# Fitting a helical minibinder to a SpoIIAA-like protein

How can a small, highly charged protein cover an oily patch without stranding the polar groups around it? That was the problem posed by this site on a SpoIIAA-like protein from Cytophagales, where exposed hydrophobic side chains lay beside amides and charges.

The target, possibly one domain of a larger protein: MLIYESDYSIFKYDEENSIFSHIFKPATEDLDAEKFKKEMLIYLEYFEKYKPKRALVNNQEMQFIIVPKLQNWHAQNIFPKCIELGVELAAIVISPDLFAHISMEQLMEEEKSGAVTVKYFEDVDEATKWLIS

The starting binder, 76 residues long: MRRRRRRRRREYREAVRDFARRLRRLFREHGLPGDLPDEYIEALPEVPRKLSLEDFEEFAESVIDYLERQAEEARR

A model of the two together, with the target as the first chain:
């Protein structure tokens, strides 16, 4: 179910499987730090509403590099709250942009508690199958 | 003011070249093709539109550190 769309993001929620999906759009080429923070705060609002057990992040069209200071900001302001809300699994569909992908891996490594199992995929269908397996 | 801007552009290009050299070294050390970084390096001068010099230097260092950790973990 489509629940949110901006220039940069599509959010979907699958209630049956408790999967919250964040799909980055090609316009992420034009993101900056403040716009990224704004998108993630909106993400958190929806995450608080749905309290998903499973998250899917689709980076196939992602073109923004999440620099270390933004990774740190996310680790302080977003990740702990998502974990508190009960997320257990995160499937990341990788970006074809090498540096965008590396920055996403670095962002996900900031989750140090082990509360969330993270796995990377090239294919959205394989990511979804893993989340529901 | 113009001196500081020209000096900053030179510093940016030097940071890009340093990052490129470190990437090539890592790819060579781990048996990867040495030409892949050239394609990224040729595109990196466009980064001033996306990242400040400070942000680029911080990101580049983090990427090198990350890739070194991945290579060491692969050896285990």
């Amino acid at each position: 179910m489509l629940i949110y769309e901006s220039d940069y993001s599509i959010f979907k929620y699958d209630e049956e499987n408790s999967i919250f999906s964040h799909i980055f759009k090609p316009a992420t080429e034009d993101l900056d730090a403040e716009k990224f923070k704004k998108e993630m705060l909106i993400y958190l609002e929806y995450f608080e509403k749905y309290k998903p057990k499973r998250a899917l992040v689709n980076n196939q069209e992602m073109q923004f590099i999440i620099v270390p200071k933004l990774q740190n900001w996310h680790a302080q302001n977003i990740f702990p709250k998502c974990i508190e809300l009960g997320v257990e699994l995160a499937a990341i569909v990788i970006s074809p942009d090498l540096f965008a992908h590396i920055s996403m891996e670095q962002l996900m490594e900031e989750e140090k508690s082990g509360a969330v199992t993270v796995k990377y995929f090239e294919d959205v269908d394989e990511a979804t199958k893993w989340l529901i397996s | 003011m113009r001196r500081r801007r020209r000096r900053r552009r030179r510093e940016y290009r030097e940071a890009v070249r340093d990052f490129a050299r470190r990437l090539r070294r890592l790819f060579r050390e781990h048996g990867l093709p040495g030409d892949l970084p050239d394609e990224y390096i040729e595109a990196l001068p466009e980064v001033p539109r996306k990242l400040s010099l400070e942000d680029f230097e911080e990101f580049a260092e983090s990427v090198i550190d990350y890739l070194e950790r991945q290579a060491e973990e692969a050896r285990r």

All structures and binding outcomes here came from computational prediction, and none was measured.

In the starting model, binder Phe19, Tyr40 and Phe59 met the target's Phe99. The binder's third helix ran across target Pro68, Ile102 and Gln106, with salt bridges to Lys69 and Glu109 at either end. At each step, a script made substitutions in the best design so far, the incumbent.

## The third helix and its supports

Step 1 combined Leu23→Lys with Tyr66→Arg and scored below the incumbent. Binder Tyr66 had lain against target Ile102, Glu105, Gln106 and Glu109, hydrogen-bonding to Glu105. Arginine might have suited those acids, but no reliable binding arrangement emerged. Leu23 had no steady target contact, so a charge there may have disturbed the binder's own packing.

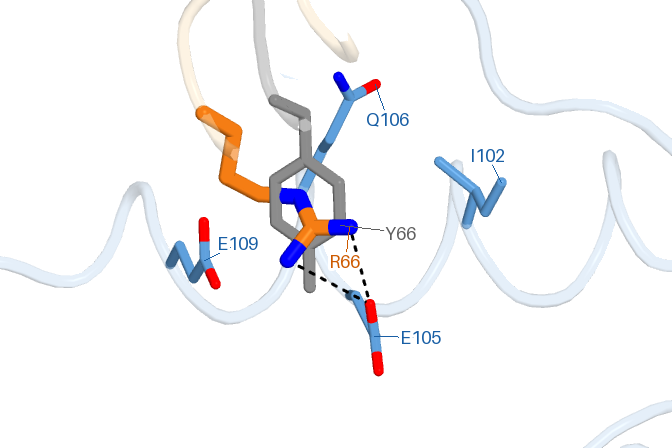
Tyr66→Arg beside Ile102, Glu105, Gln106 and Glu109, with the old side chain gray, the new one orange and target residues blue. Dashes in these pictures mark polar contacts in a single prediction; the discussion ignores those that don't recur across predictions.

In step 2, Phe59→Tyr and Tyr66→Gly made the modelled interface deteriorate. Binder Phe59 had nestled among target Ile65, Pro68, Phe99 and Ser103, mostly nonpolar company for an added hydroxyl. Glycine removed a side chain and tends to loosen helices. Either could explain why the docking became uncertain.

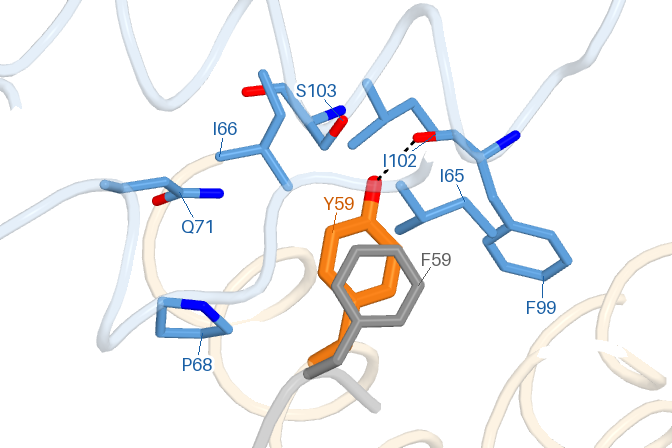
Phe59→Tyr among target residues including Ile65, Pro68, Phe99 and Ser103.

Step 3, Arg25→Pro, also scored lower. Binder Arg25 had no lasting contact with the target, yet the variant could not be placed with confidence. Proline lacks the backbone hydrogen that a helix needs, so it probably distorted the first helix.

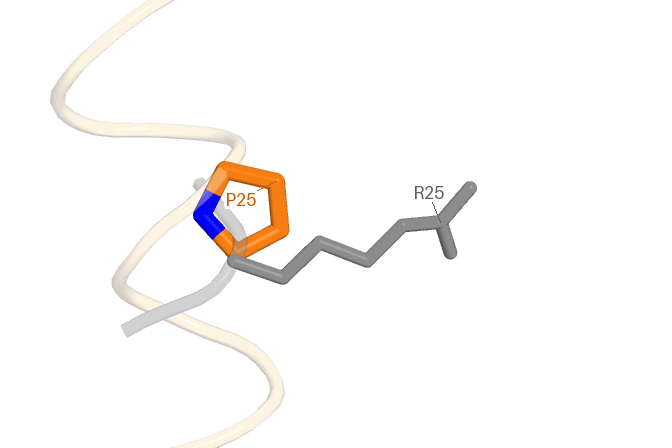
Arg25→Pro, with no target residue near enough to draw.

## Around the target's Val67 and Pro68

With Leu51→Phe and Asp55→His, step 4 fell below the incumbent. Binder Leu51, in a loop, had rested on target Val67, while Asp55 paired with Lys69. The ring may have been too bulky, and histidine could not supply the negative charge. The model found no convincing fit.

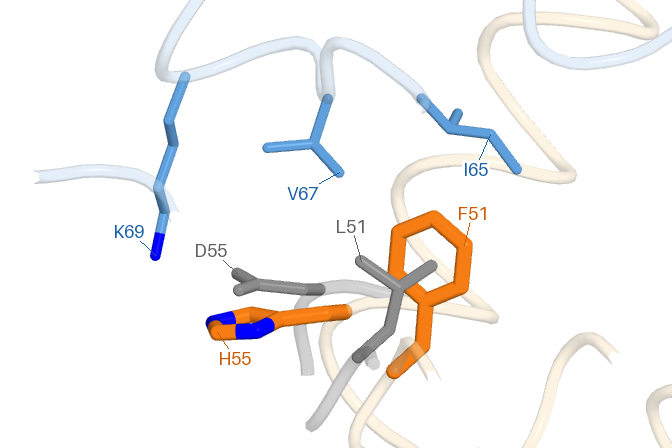
Leu51→Phe and Asp55→His near target Ile65, Val67 and Lys69.

Step 5 paired Glu58→Gln with Phe59→His, and the interface deteriorated. Both original binder residues had touched target Pro68, but the new ones had no dependable placement. A polar ring in this oily hollow was a plausible cause, though the glutamine was not tested separately.

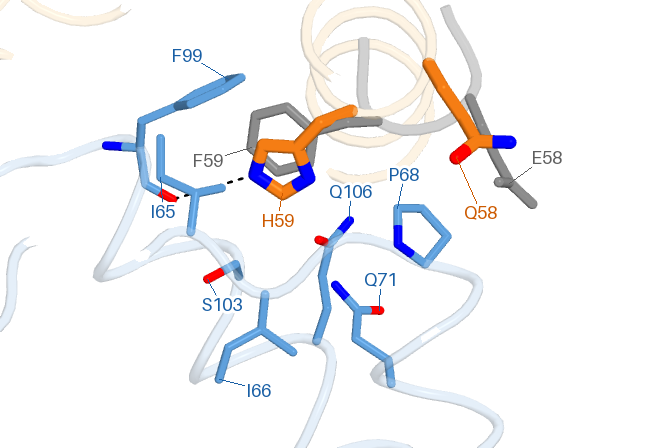
Phe59→His and Glu58→Gln near target Ile65, Pro68, Phe99 and Ser103.

Tyr40→Ser and Phe59→Ile, in step 6, scored below the incumbent. Binder Tyr40 had covered target Leu98 and Phe99, so this pair took two aromatic rings away from Phe99. Serine was probably too small, and branched isoleucine may have been the wrong shape. The complex was left poorly defined.

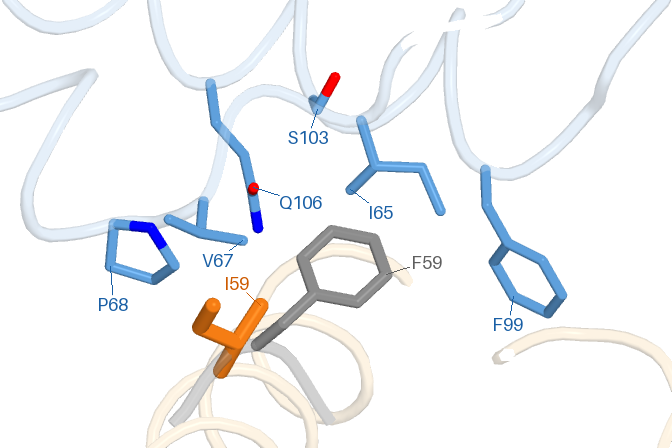
Phe59→Ile, overlaid on the earlier pose, near target Ile65, Pro68 and Phe99.

## The contacts with Gln106 and their neighbours

Step 7 made Ser62→Asn and Arg69→Tyr, and the modelled interface deteriorated. Binder Ser62 had hydrogen-bonded to target Gln106, including through the backbone, and Arg69 had formed the salt bridge to Glu109. Asparagine changed the reach of one group and tyrosine removed the other's charge, perhaps explaining why no clear pose remained.

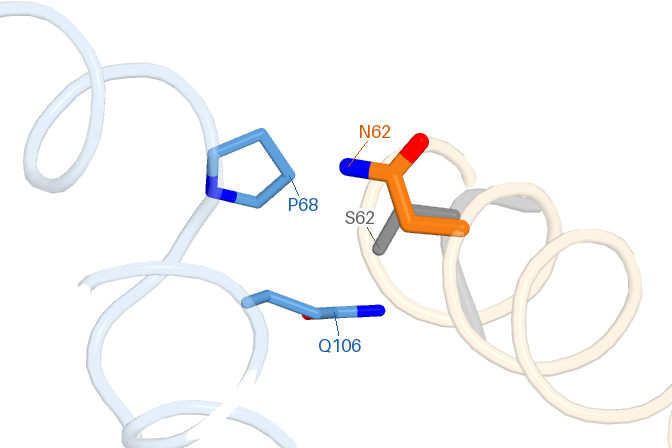
Ser62→Asn beside target Pro68 and Gln106.

Ser62→Gly alone, in step 8, scored lower and again left the docking unresolved. This isolated the binder's serine, suggesting that its hydroxyl mattered to target Gln106, although glycine's flexibility could also have contributed.

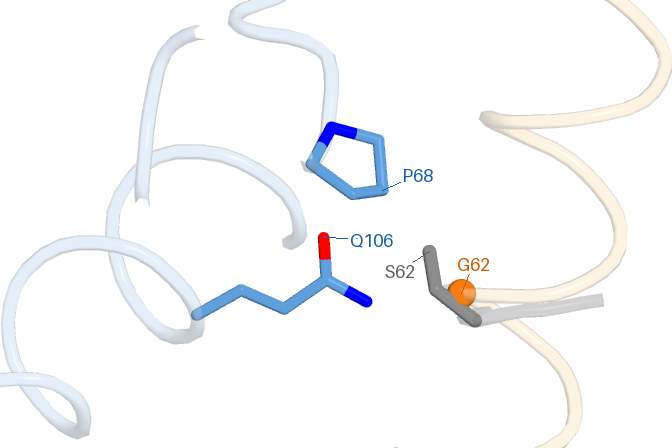
Ser62→Gly beside target Pro68 and Gln106.

In step 9, Lys50→Pro with Phe59→Tyr scored below the incumbent, without a trustworthy pose. Binder Lys50 had touched target Glu29, and proline may have disrupted the end of the second helix. Tyrosine at 59 had now fared poorly twice, but each time alongside a substitution unfriendly to helices.

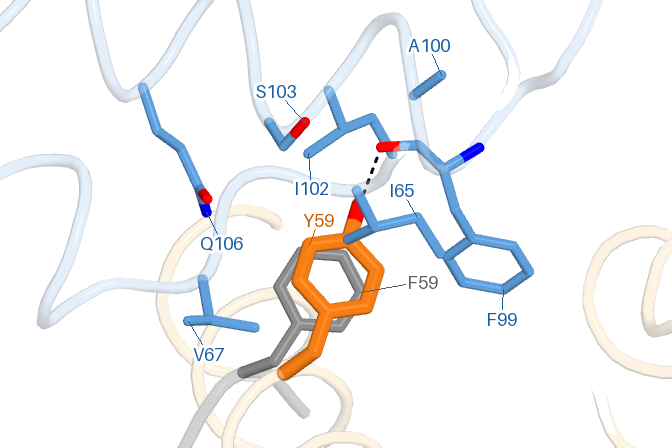
Phe59→Tyr near target Ile65, Val67, Phe99 and Ser103.

Step 10 brought Leu51→Ser and Val63→Phe, and the interface deteriorated. The binder's leucine had covered target Val67 and its valine had met Ile102. The model could not settle the variant in place, possibly because one side chain left a gap while the other crowded its neighbours.

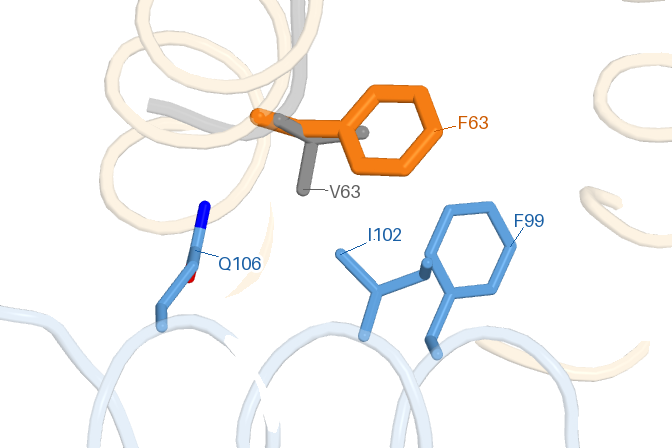
Val63→Phe near target Phe99, Ile102 and Gln106.

Step 11, Glu58→Asp, scored about level with the incumbent, which was retained. The binder's shorter acid only grazed target Pro68, suggesting that the glutamate's fuller contact had contributed little.

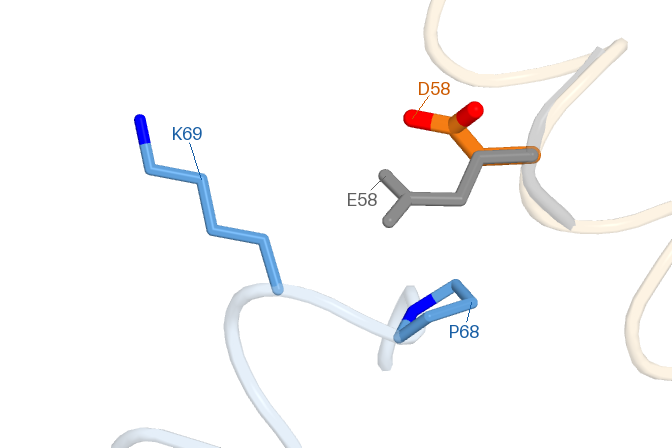
Glu58→Asp beside target Pro68 and Lys69.

## The second helix and the charged rim

In step 12, Glu39→Arg scored above the incumbent and replaced it. Binder Glu39 had made no steady contact, and the arginine merely brushed target Leu98. Elsewhere, binder Ala43 gained contact with target Phe99, Val47 with Ile65, and Lys50 hydrogen-bonded to the backbone of Gln63. The second helix seemed to have seated more closely. Reversing a charge near target Asp97 may have helped, though no salt bridge from Arg39 appeared.

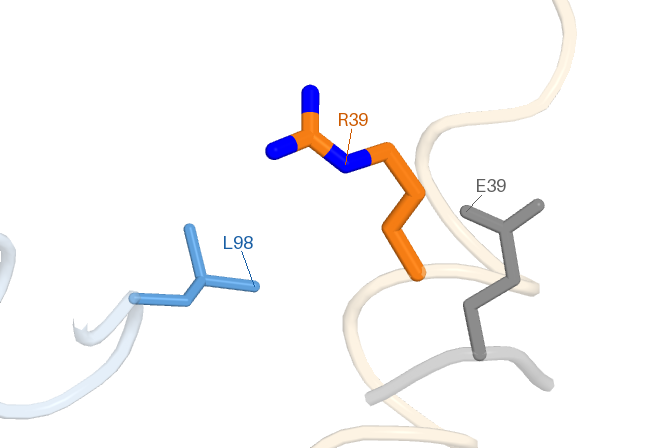
Glu39→Arg beside target Leu98, with the old binder overlaid on the new pose.

Step 13 applied Arg39→Val and Lys50→Asp to this Arg39 design and scored far below it, with no credible docking. Besides bonding to target Gln63, binder Lys50 had lain along Ile65 and paired with Asp97. Aspartate would probably repel that acid, while valine gave up the newly acquired arginine.

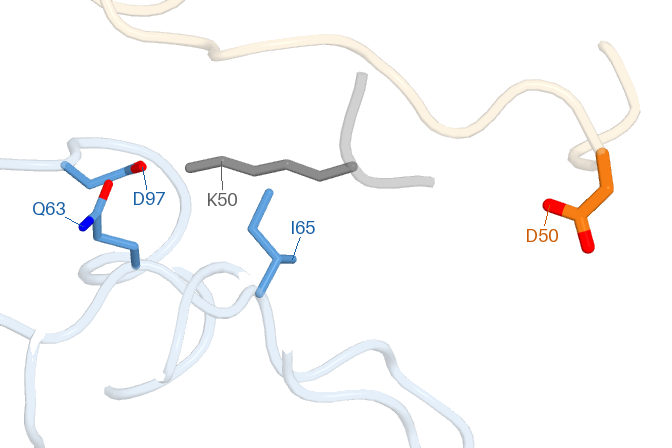
Lys50→Asp, overlaid on the earlier pose, near target Gln63, Ile65 and Asp97.

With Leu51→Lys and Glu58→Ser in step 14, the modelled interface deteriorated sharply and its geometry became uncertain. The original binder residues had met target Val67 and Pro68. Since shortening residue 58 had been tolerated once, a charge against Val67 was the likelier problem, though it was not isolated.

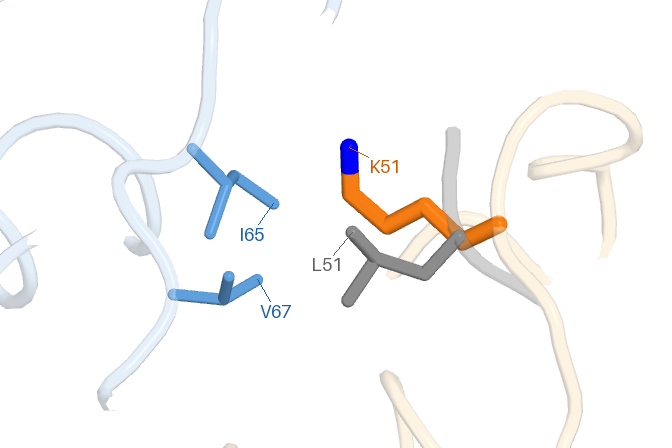
Leu51→Lys, overlaid on the earlier pose, near target Ile65 and Val67.

Step 15, Ala43→Leu with Arg49→Phe, scored far lower. Binder Ala43 had sat against target Phe99, whereas Arg49 only skimmed Glu29. Both replacements were hydrophobic, yet no reliable complex formed in the model. Leucine may have needed more room than the alanine's position offered.

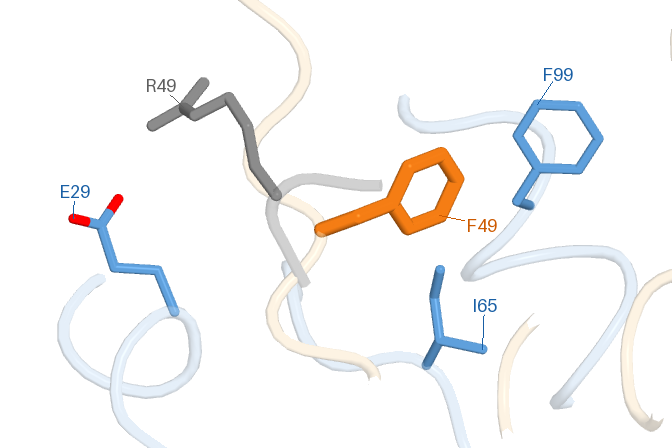
Arg49→Phe near target Glu29, Ile65 and Phe99.

Gln70→Lys, in step 16, left the score essentially unchanged and was not kept. Binder residue 70 went from a glancing contact to a salt bridge with target Glu109. However, binder Asp55 lost its bridge to Lys69 and Tyr66 its packing on Glu105, so the gain may have been offset.

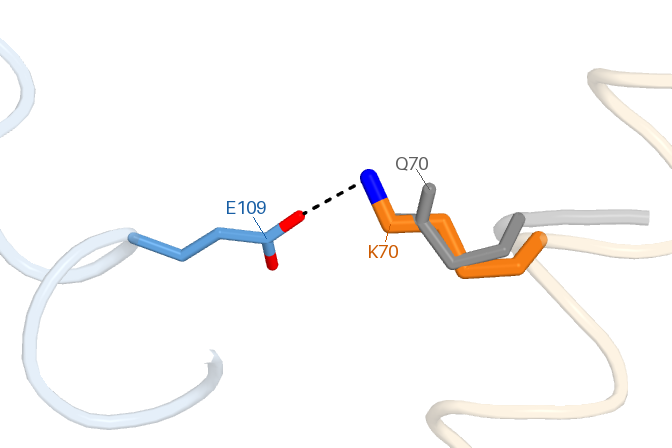
Gln70→Lys beside target Glu109.

## The face formed by Leu98, Phe99 and Ile102

Step 17 combined Ala43→Val with Arg69→His, and the interface deteriorated markedly. The binder's valine reached target Leu98 as well as Phe99, but histidine did not keep the bridge to Glu109. The bridge from binder Asp55 to target Lys69 also vanished. Extra hydrophobic contact apparently did not compensate, and the valine may itself have shifted the helices.

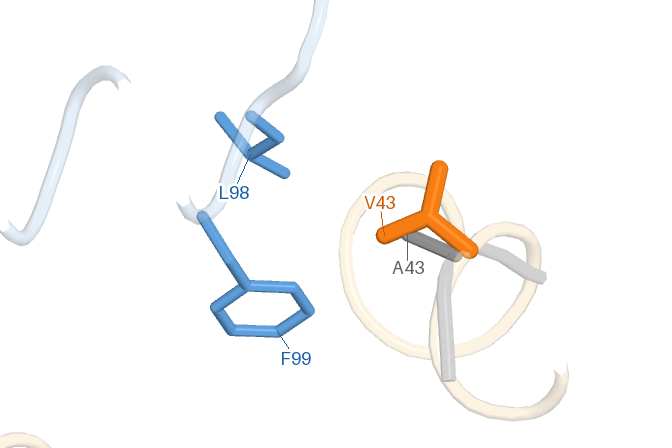
Ala43→Val against target Leu98 and Phe99.

In step 18, Val47→Leu with Tyr66→Met scored far above the incumbent and took its place. Binder residue 47 gave up target Ile65 and stayed on Phe99. In the incumbent, Tyr66 had faced the polar Glu105, Gln106 and Glu109; methionine rested on Ile102 instead, giving up the hydrogen bond to Glu105. Binder Arg39 settled onto Leu98, while Val63 left Ile102.

Flexible methionine plausibly covered Ile102 in a way that charged arginine and tiny glycine could not, and leucine generally suits a helix better than valine does. Neither substitution was tried alone, so the credit belonged to the pair.

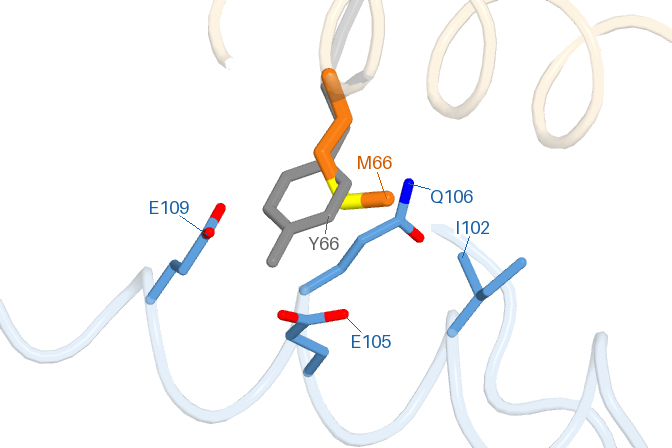
Tyr66→Met near target Ile102, Glu105, Gln106 and Glu109.

Step 19 introduced Arg25→Pro and Leu44→Ala and scored far below the new incumbent. Binder Leu44 had pressed against target Phe99, a contact alanine did not maintain. Binder Arg39 and Ala43 slipped off Leu98 and Lys50 lost its bond to Gln63, although Met66 gained contact with Glu109. Pro25 made no steady contact, but it had already been unfavorable alone, so the loss could not be assigned to Leu44 only.

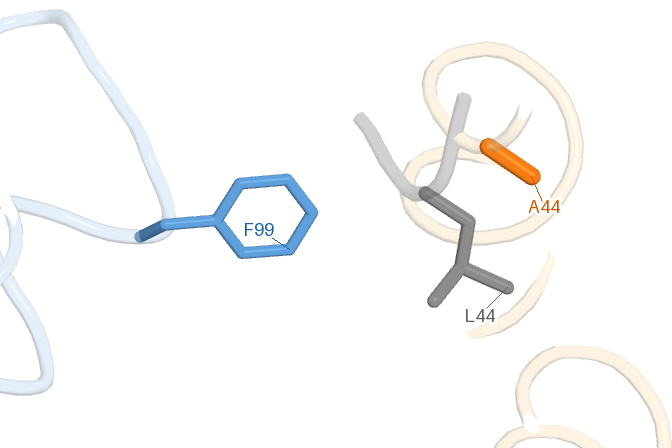
Leu44→Ala beside target Phe99.

## The assembled interface

The best design came from step 18 and carried Glu39→Arg, Val47→Leu and Tyr66→Met. It scored far above the start, with a confidently predicted interface.

Its sequence: MRRRRRRRRREYREAVRDFARRLRRLFREHGLPGDLPDRYIEALPELPRKLSLEDFEEFAESVIDMLERQAEEARR

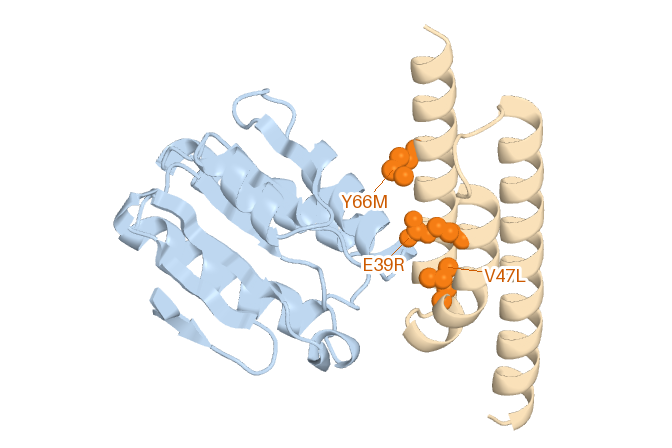
The final complex, with the target pale blue, the binder pale orange and side chains that differ from the start shown as orange spheres.

## What this target wants

The predictions favored a hydrophobic collar around target Phe99, built from binder Phe19, Tyr40, Ala43, Leu44, Leu47 and Phe59. The best design kept aromatic rings at 40 and 59, a small side chain at 43 and leucines at 44 and 47. Leu51 covered target Ile65, and flexible, nonpolar Met66 covered Ile102.

Around that collar, the models favored arginine at binder position 39 beside target Leu98, and serine at 62 for Gln106. They retained salt bridges from binder Lys50, Asp55 and Arg69 to target Asp97, Lys69 and Glu109, respectively. A shorter acid at 58 or a lysine at 70 made little difference.

The predictions argued against proline in the first helix and glycine at 62. More tentatively, because these substitutions came in pairs, they disfavored replacing Phe59 or Leu51, enlarging Ala43, trimming Tyr40 or Leu44, and removing the charges that formed those salt bridges.